# A nanobody along the strand edge of an Actinomycetes protein

The starting design was a nanobody that laid its CDR3 loop along an exposed strand of the target, an unannotated protein from an Actinomycetes bacterium. Every structure and binding outcome described here was computed, not measured.

Target sequence: MLEKHYAPNCQVELVDSSQQALQRFDEISDQGLTAEIIDFQDDLEMYAKQLYARLRQADERKIHTVLAVMPSKGGLGDAIRDRLIKAAASN

Starting nanobody: EVQLVESGGGLVQPGGSLRLSCTASGMDFGYQKTGWYRQAPGNQRELAATINSGGETKYADSVKGRFTISRDKNTVYLQMNSLKPEDTAVYYCHLRGRESPNYLASYWGQGTQVTVSS

The predicted pose of the binder on its target:
């Protein structure tokens, strides 16, 4: 069965702000684990284009946790939020 | 692509000193949070020392007064004095690397072994 959306092996943790993302990044790093932040909340077209490629790259790099900053609701933001919620639930 | 390479580890007597270096390619240490973490056999990797974008340093209580972190544009250093057997570990360089306004990632080196033994 071909996946329409990539289901990552890494943990995807959703955060509400860039500040929350940085705090969580540092907490994860202090435990000796790897993290990445994906924050395209100000460029939703790029978010849509880059999300799955970044998740695949994180899996290739064996990243423990991807911290994804949630975009605001409305328009393309709703679709991106749906994709992020599904990615986080797949773990 | 960002790569971190550690050097300076080795075998040293208790009370001795070592200086670790970590050189970055593909990104500068200058305004990035970076640091040294260590992992002894059977333990989780733990913070030893960090230096943030503003130059503020943080040390684990077990190394305060004995270890000093510093950096220049392309290299971060850990000066380790008064070494003890419990400092024996693999030491890893870590960089909180901002690649763009939209993407920030952890980079870890491969580690350098420090062994403190008589």
């Amino acid at each position: 069965m071909l996946e329409k959306h990539y289901a990552p092996n890494c943990q995807v943790e959703l955060v509400d702000s860039s500040q929350q993302a940085l705090q969580r990044f540092d907490e994860i790093s202090d435990q000796g684990l790897t993290a990445e932040i994906i924050d395209f909340q100000d460029d939703l077209e790029m978010y849509a284009k880059q999300l799955y490629a970044r998740l695949r790259q994180a899996d290739e790099r064996k990243i423990h946790t991807v911290l994804a900053v949630m975009p605001s609701k409305g328009g393309l933001g709703d679709a991106i939020r749906d994709r992020l919620i599904k990615a986080a639930a797949s773990n | 692509e960002v790569q971190l390479v550690e050097s300076g580890g080795g075998l040293v007597q208790p009370g001795g000193s070592l200086r670790l270096s970590c050189t970055a390619s593909g990104m500068d240490f200058g305004y990035q949070k970076t640091g040294w973490y260590r992992q002894a056999p059977g333990n989780q990797r733990e913070l030893a020392a960090t230096i943030n974008s503003g130059g503020e340093t943080k040390y684990a209580d077990s190394v305060k007064g004995r270890f000093t972190i510093s950096r220049d544009k392309n290299t971060v250093y850990l000066q380790m004095n008064s070494l003890k057997p419990e400092d024996t570990a693999v030491y890893y360089c870590h960089l909180r690397g901002r690649e763009s306004p939209n993407y920030l990632a952890s980079y870890w080196g491969q580690g350098t072994q420090v062994t403190v033994s008589s």

Residues are numbered sequentially along each chain, without an antibody numbering scheme. The binder's Asn102, Leu104 and Ser106 made backbone hydrogen bonds with target Asp39, Ile37 and Ala35. On a neighboring helix, target Asp26 formed salt bridges with binder Lys33 and Arg96, while target Asp30 hydrogen-bonded to framework Tyr37. Each variant was made from the best design so far, called the baseline.

## The CDR3 tip and the strand edge

The first variant changed Pro101 to Lys and Asn102 to His. The proline had grazed target Asp39, and the asparagine had bonded to its backbone and rested on target Phe40. The predicted effect on binding was positive, and both edits entered the baseline. Lys101 formed a salt bridge and His102 a hydrogen bond with target Asp42, so the pair probably gained by engaging this acidic loop.

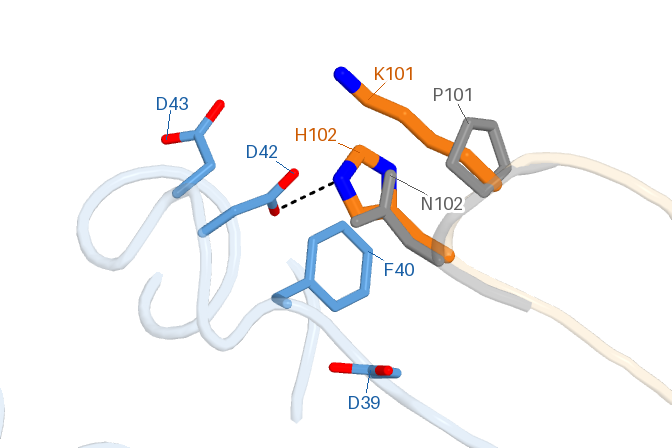
Pro101 to Lys and Asn102 to His near target Asp39, Phe40 and Asp42, with old side chains gray, new ones orange and target residues blue. Throughout, dashed lines are the polar contacts of just the one model drawn; the text follows the consensus of the predictions, so the two can differ.

Next came Arg98 to His and His102 to Tyr, replacing a faint contact with target Leu22 and the bond to target Asp42. For predicted binding, the pair was very harmful. His98 found no steady partner, Tyr102 bonded to target Asp43 instead, and Lys101 lost its salt bridge. Leaving Asp42 may have contributed, though the edits were not separated.

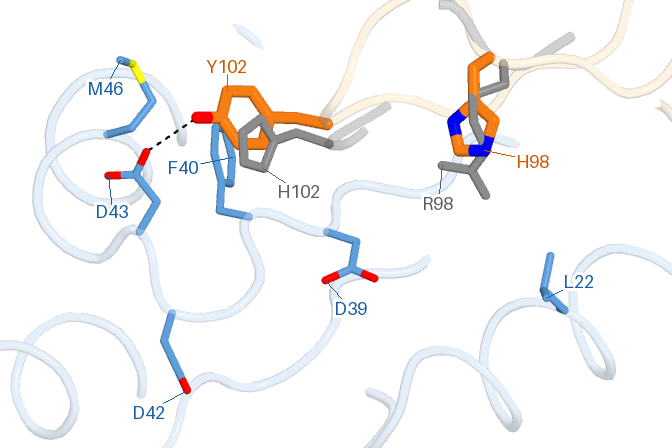
Arg98 to His and His102 to Tyr, with target Leu22, Asp42 and Asp43.

Ala105 to Leu and Ser106 to Tyr enlarged residues lying against target Glu36 and Thr34, respectively. The short version was likely much worse binding. No reliable pose emerged, leaving crowding along the strand as only a guess.

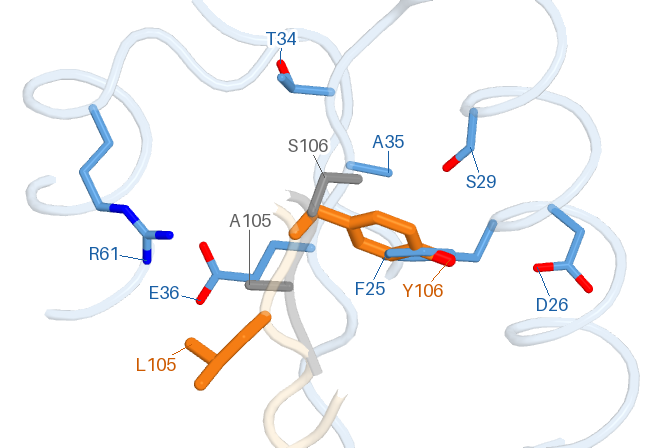
Ala105 to Leu and Ser106 to Tyr, overlaid on the baseline pose beside target Thr34, Ala35 and Glu36.

Tyr103 to Arg and Leu104 to Phe altered residues resting on target Arg54 and on target Phe25 and Ile37, respectively. The predicted affinity fell. Arg103 paired with target Glu36 but approached target Arg54 and Arg61, whose repulsion may have offset the gain. Phe104 reached target Leu22 but left Phe25.

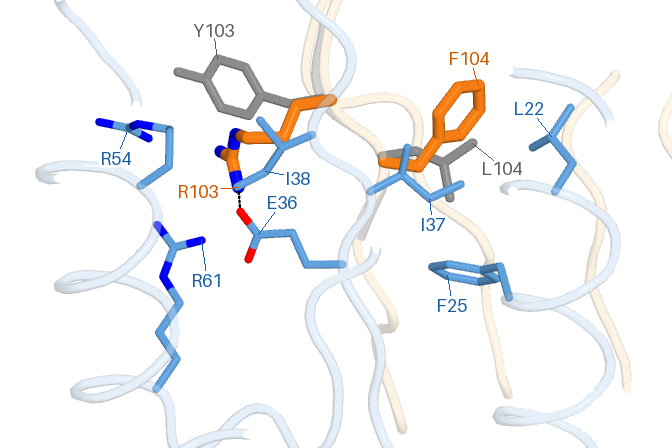
Tyr103 to Arg and Leu104 to Phe among target Phe25, Glu36, Arg54 and Arg61.

His102 to Tyr returned with Leu104 to Val, revisiting the contacts with target Asp42, Phe25 and Ile37. Against the baseline, the prediction was a tie, and neither edit was kept. Valine preserved the leucine's contacts. Both links to Asp42 vanished again, perhaps balanced by new ones, including a salt bridge from binder Lys58 to target Asp30.

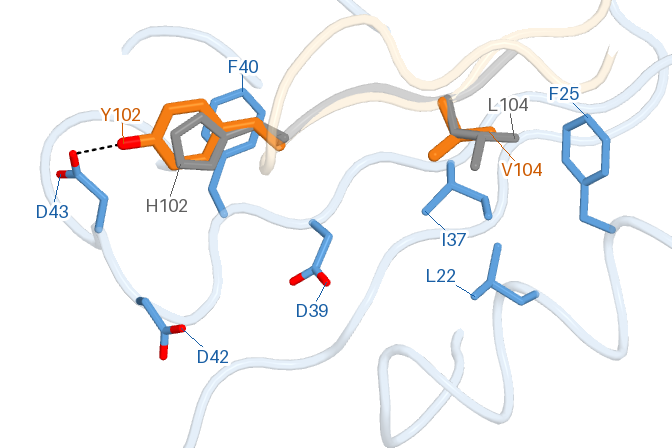
His102 to Tyr and Leu104 to Val, with target Phe25, Ile37, Asp42 and Asp43.

Another variant combined Asn52 to Asp, which had no steady contact, with Tyr103 to Leu, at target Arg54, and Leu104 to Val, at target Phe25 and Ile37. Its predicted affinity was higher, and all three edits joined the baseline. Asp52 stayed uninvolved and Val104 held the same partners, while Leu103 added target Ile38 and Phe40. Better nonpolar packing was a plausible cause, although no edit was isolated.

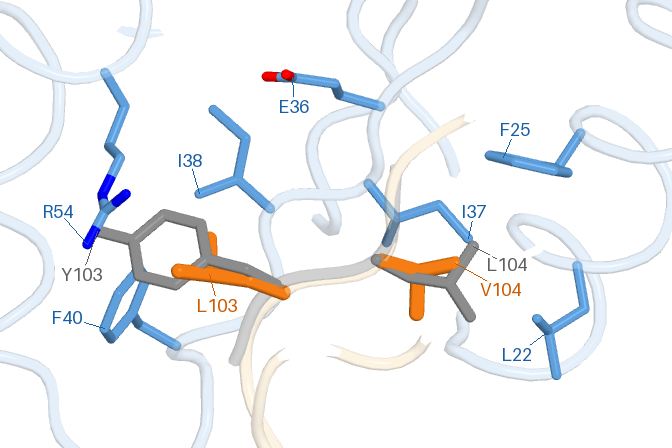
Tyr103 to Leu and Leu104 to Val against target Phe25, Ile37, Ile38, Phe40 and Arg54.

## The paired backbones and the adjoining helix

Lys101 to Gly, Val104 to Thr and Ser106 to Lys changed residues touching target Asp42, Phe25 and Ile37, and Thr34 and Ala35, respectively. The computed effect was strongly negative, with no dependable pose. Removing a salt bridge and placing a hydroxyl against nonpolar residues could both have been costly.

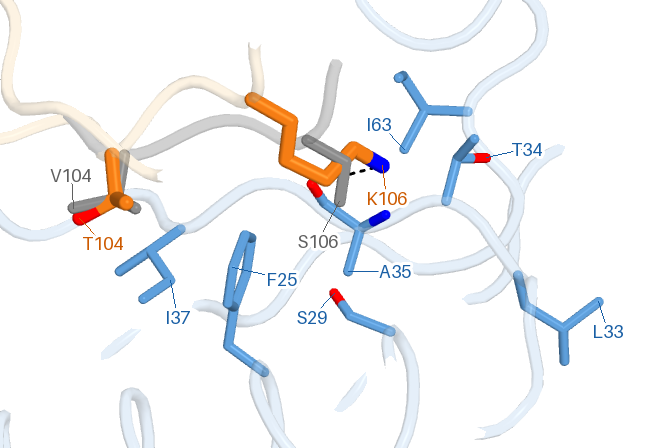
Val104 to Thr and Ser106 to Lys near target Phe25, Thr34, Ala35 and Ile37.

His102 to Gly removed the ring contacting target Asp39, Phe40 and Asp42, while Ala105 to Val added bulk at target Glu36. For predicted binding, this was severely harmful. Gly102 kept only its backbone bond and Val105 stayed on Glu36, but the pose shifted and framework contacts with target Asp30 and Gly32 disappeared. The histidine may have helped position the whole binder.

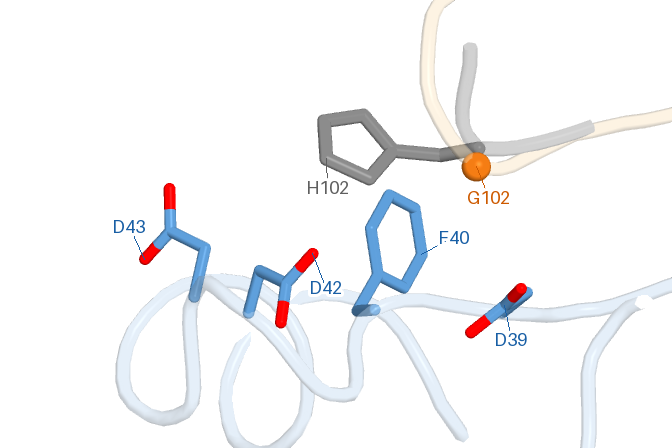
His102 to Gly beside target Asp39, Phe40 and Asp42.

Gly97 to Ala altered a residue with no steady partner, and Ala105 to Met one that touched target Glu36. In short, binding was likely unchanged, and the baseline stood. Ala97 remained out of contact, and Met105 reached target Arg61 without evident benefit, suggesting that its site had room to spare.

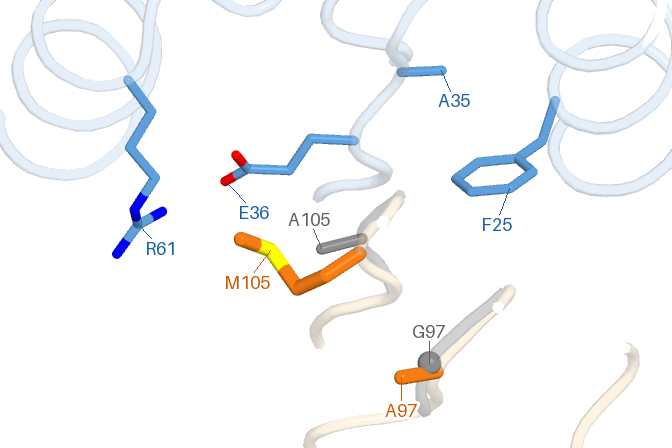
Gly97 to Ala and Ala105 to Met, with target Glu36 and Arg61.

Lys33 to Arg, Lys101 to Asp and Ser106 to Gly changed the partners of target Asp26, Asp42 and Thr34, respectively. The modelled affinity dropped. Arg33 bridged both target Asp26 and Asp30, but Asp101 lost the salt bridge and Gly106 retained only its backbone bond. An acid beside an acidic loop and reduced packing probably outweighed the gain.

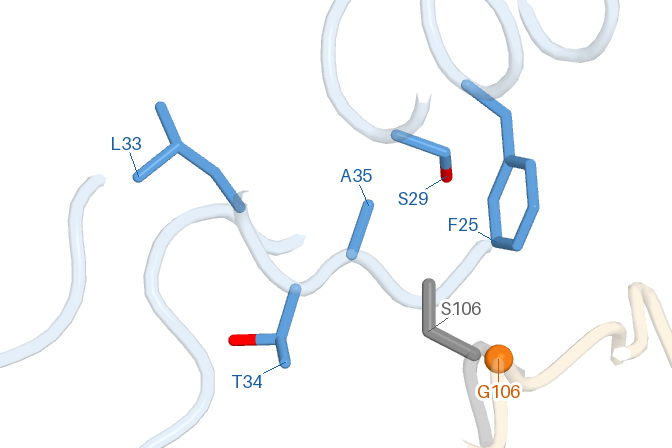
Ser106 to Gly near target Thr34 and Ala35.

His94 to Asp, Arg96 to Ile, Glu99 to Leu and His102 to Lys came together. The old residues had, respectively, bonded to target Ser29, bridged to Asp26, brushed Arg61 and bonded to Asp42. The predicted advantage went heavily to the baseline. Without a credible pose, no single cause could be identified, though less positive charge near the acidic helix was a candidate.

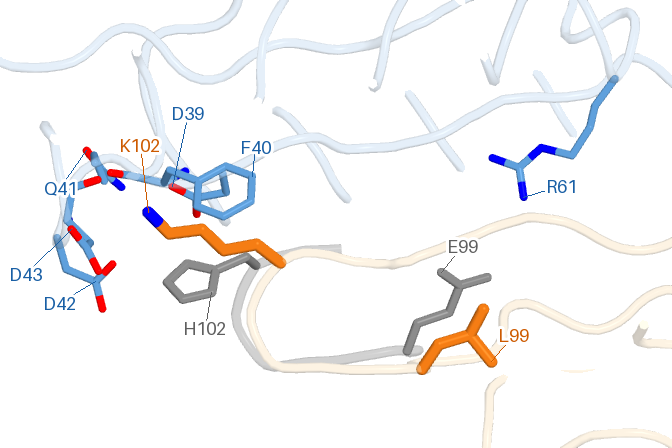
Glu99 to Leu and His102 to Lys, overlaid on the baseline pose near target Asp39, Asp42 and Arg61.

## Side chains flanking the strand

Leu103 to Phe, Ala105 to Asn and Ser106 to Phe enlarged residues at target Ile38, Phe40 and Arg54, at Glu36, and at Thr34 and Ala35, respectively. This variant's predicted affinity was far lower. Phe103 and Asn105 kept the old partners, but Phe106 lay against target Phe25 and Ser29 and lost the bonds to Ala35. Its ring may have disrupted the strand pairing.

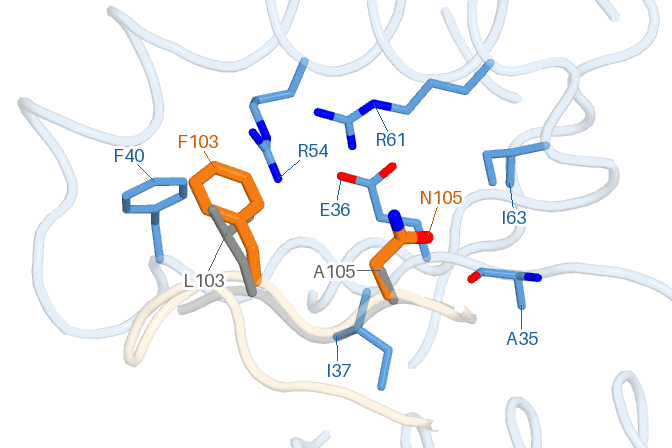
Leu103 to Phe and Ala105 to Asn, with target Glu36, Phe40 and Arg54.

Leu103 to Phe was then paired with Ser106 to Asn, replacing the same leucine and serine contacts. The predicted effect was again strongly negative. Phe103 left target Ile38 and Phe40. Asn106 bonded to target Ser29, which lost its bond to binder His94, and the backbone-to-backbone link with target Ala35 disappeared. Both changes suggested a poorer fit along the strand.

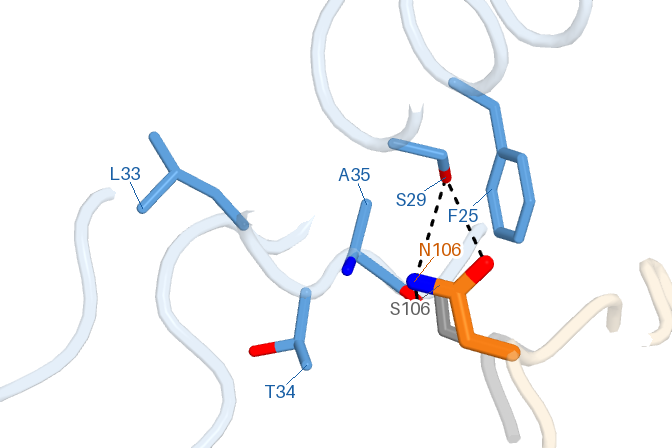
Ser106 to Asn near target Phe25, Ser29 and Ala35.

Gly30 to Thr and Glu99 to Ile, at positions with little or no contact, accompanied Ala105 to Met and Ser106 to Met, over target Glu36, Thr34 and Ala35. For predicted binding, the set was beneficial, and all four edits entered the baseline. Thr30 and Ile99 had no steady partners, and Met105 stayed on Glu36. Met106 packed against target Phe25, Ser29, Thr34 and Ala35 while keeping its backbone bond. A flexible nonpolar chain plausibly suited this space between helix and strand, though it was not tested alone.

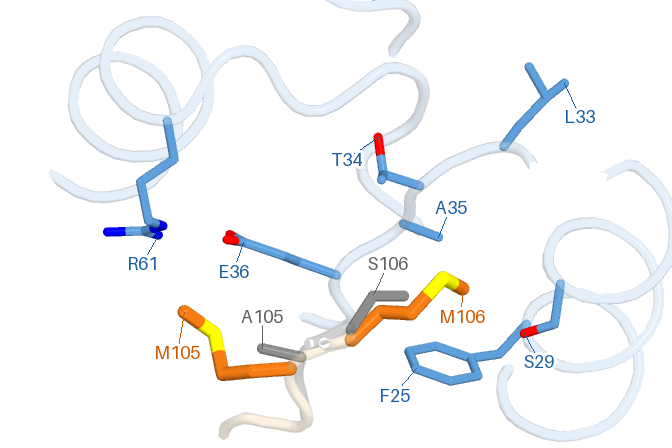
Ala105 to Met and Ser106 to Met among target Phe25, Ser29, Thr34, Ala35 and Glu36.

His102 to Tyr and Val104 to Leu again changed the partners of target Asp42, Phe25 and Ile37. The short verdict was likely worse binding. Leu104 matched the valine's contacts, while Tyr102 turned to target Asp43 and Met46. Binder Lys33 and Tyr37 lost their bonds to the helix, hinting at a less favorable seating.

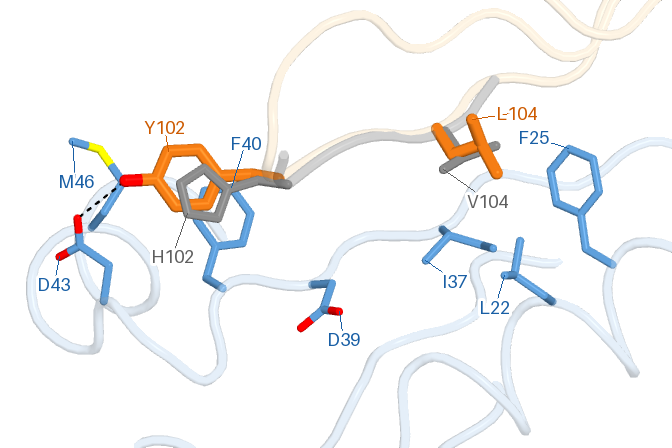
His102 to Tyr and Val104 to Leu, with target Phe25, Ile37, Asp43 and Met46.

Arg96 to Tyr replaced the residue on target Leu22, Phe25 and Asp26. With it came Lys101 to Arg and His102 to Arg, both at target Asp42, and Leu103 to Ser, at target Ile38, Phe40 and Arg54. The predicted affinity fell sharply, and no trustworthy pose was found. Added positive charge at the tip apparently could not make up for the other changes.

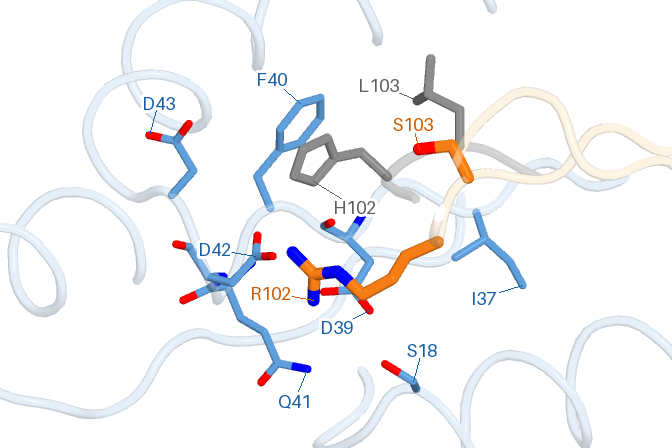
His102 to Arg and Leu103 to Ser, overlaid on the baseline pose near target Asp39, Phe40 and Asp42.

His102 to Lys and Leu103 to Trp replaced the two residues that shared target Phe40. The prediction strongly favored the baseline. The pose was uncertain, so the cause was too, but tryptophan may have been too bulky and lysine a poor substitute for the ring.

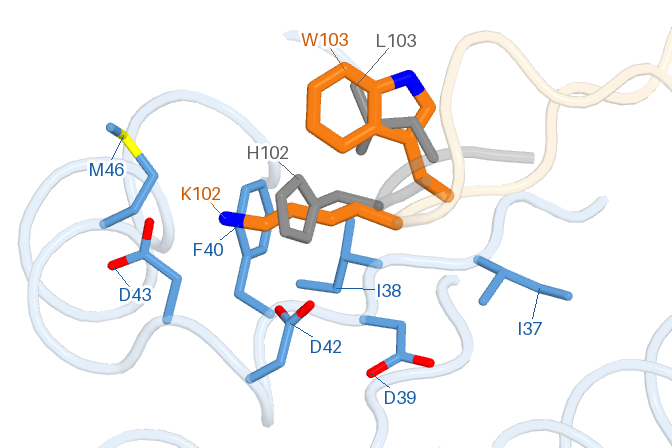
His102 to Lys and Leu103 to Trp, overlaid on the baseline pose near target Ile38, Phe40 and Asp42.

Arg96 to Ser, Leu103 to Phe and Val104 to Thr altered the contacts with target Leu22 and Asp26, Ile38 and Phe40, and Phe25 and Ile37, respectively. The variant's computed affinity was much lower. Phe103 and Thr104 kept the old partners, but Ser96 touched only Phe25. The missing Asp26 salt bridge was the most visible likely cost.

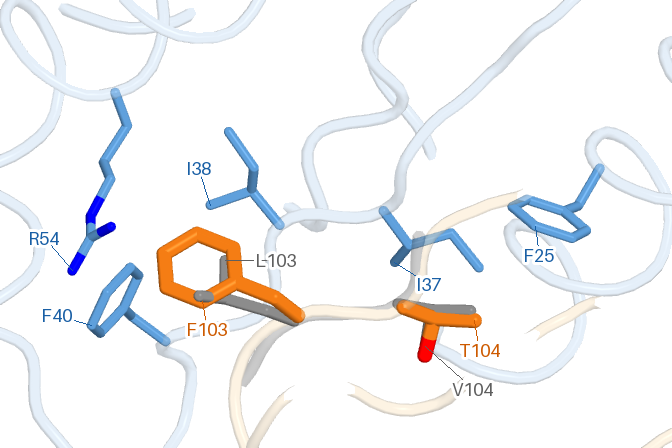
Leu103 to Phe and Val104 to Thr against target Phe25, Ile37, Ile38 and Phe40.

## What the target favored

The best design was the baseline that introduced Met106. It carried Thr30, Asp52, Ile99, Lys101, His102, Leu103, Val104, Met105 and Met106, and was predicted to bind far better than the start, with a confidently modelled interface.

Final nanobody: EVQLVESGGGLVQPGGSLRLSCTASGMDFTYQKTGWYRQAPGNQRELAATIDSGGETKYADSVKGRFTISRDKNTVYLQMNSLKPEDTAVYYCHLRGRISKHLVMMYWGQGTQVTVSS

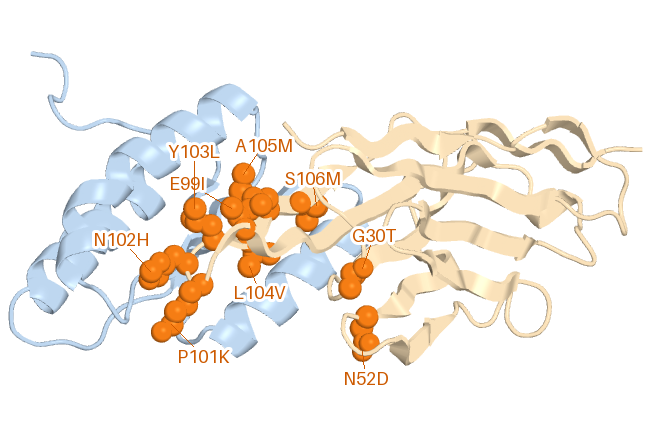
The final complex, with the target pale blue, the binder pale orange and side chains that differ from the start as orange spheres.

The predictions favored backbone pairing from binder positions 102, 104 and 106 to target Ala35, Ile37 and Asp39, with charged or polar anchors on both sides. Lys33 and Arg96 held target Asp26, Tyr37 and His94 bonded to target Asp30 and Ser29, and Lys101 and His102 engaged target Asp42. Between these anchors, aliphatic side chains fared best: leucine at 103 against target Ile38 and Phe40, valine or leucine at 104 against target Phe25 and Ile37, and methionine at 106. Position 105 accepted alanine or methionine.

The predictions argued against losing Arg96 or the positive charge at 101, and no replacement of His102 came with an improvement. They also disfavored variants with arginine, phenylalanine or tryptophan at 103, threonine at 104, or an aromatic ring at 106. Because edits always came in groups, these preferences remained inferences about combinations.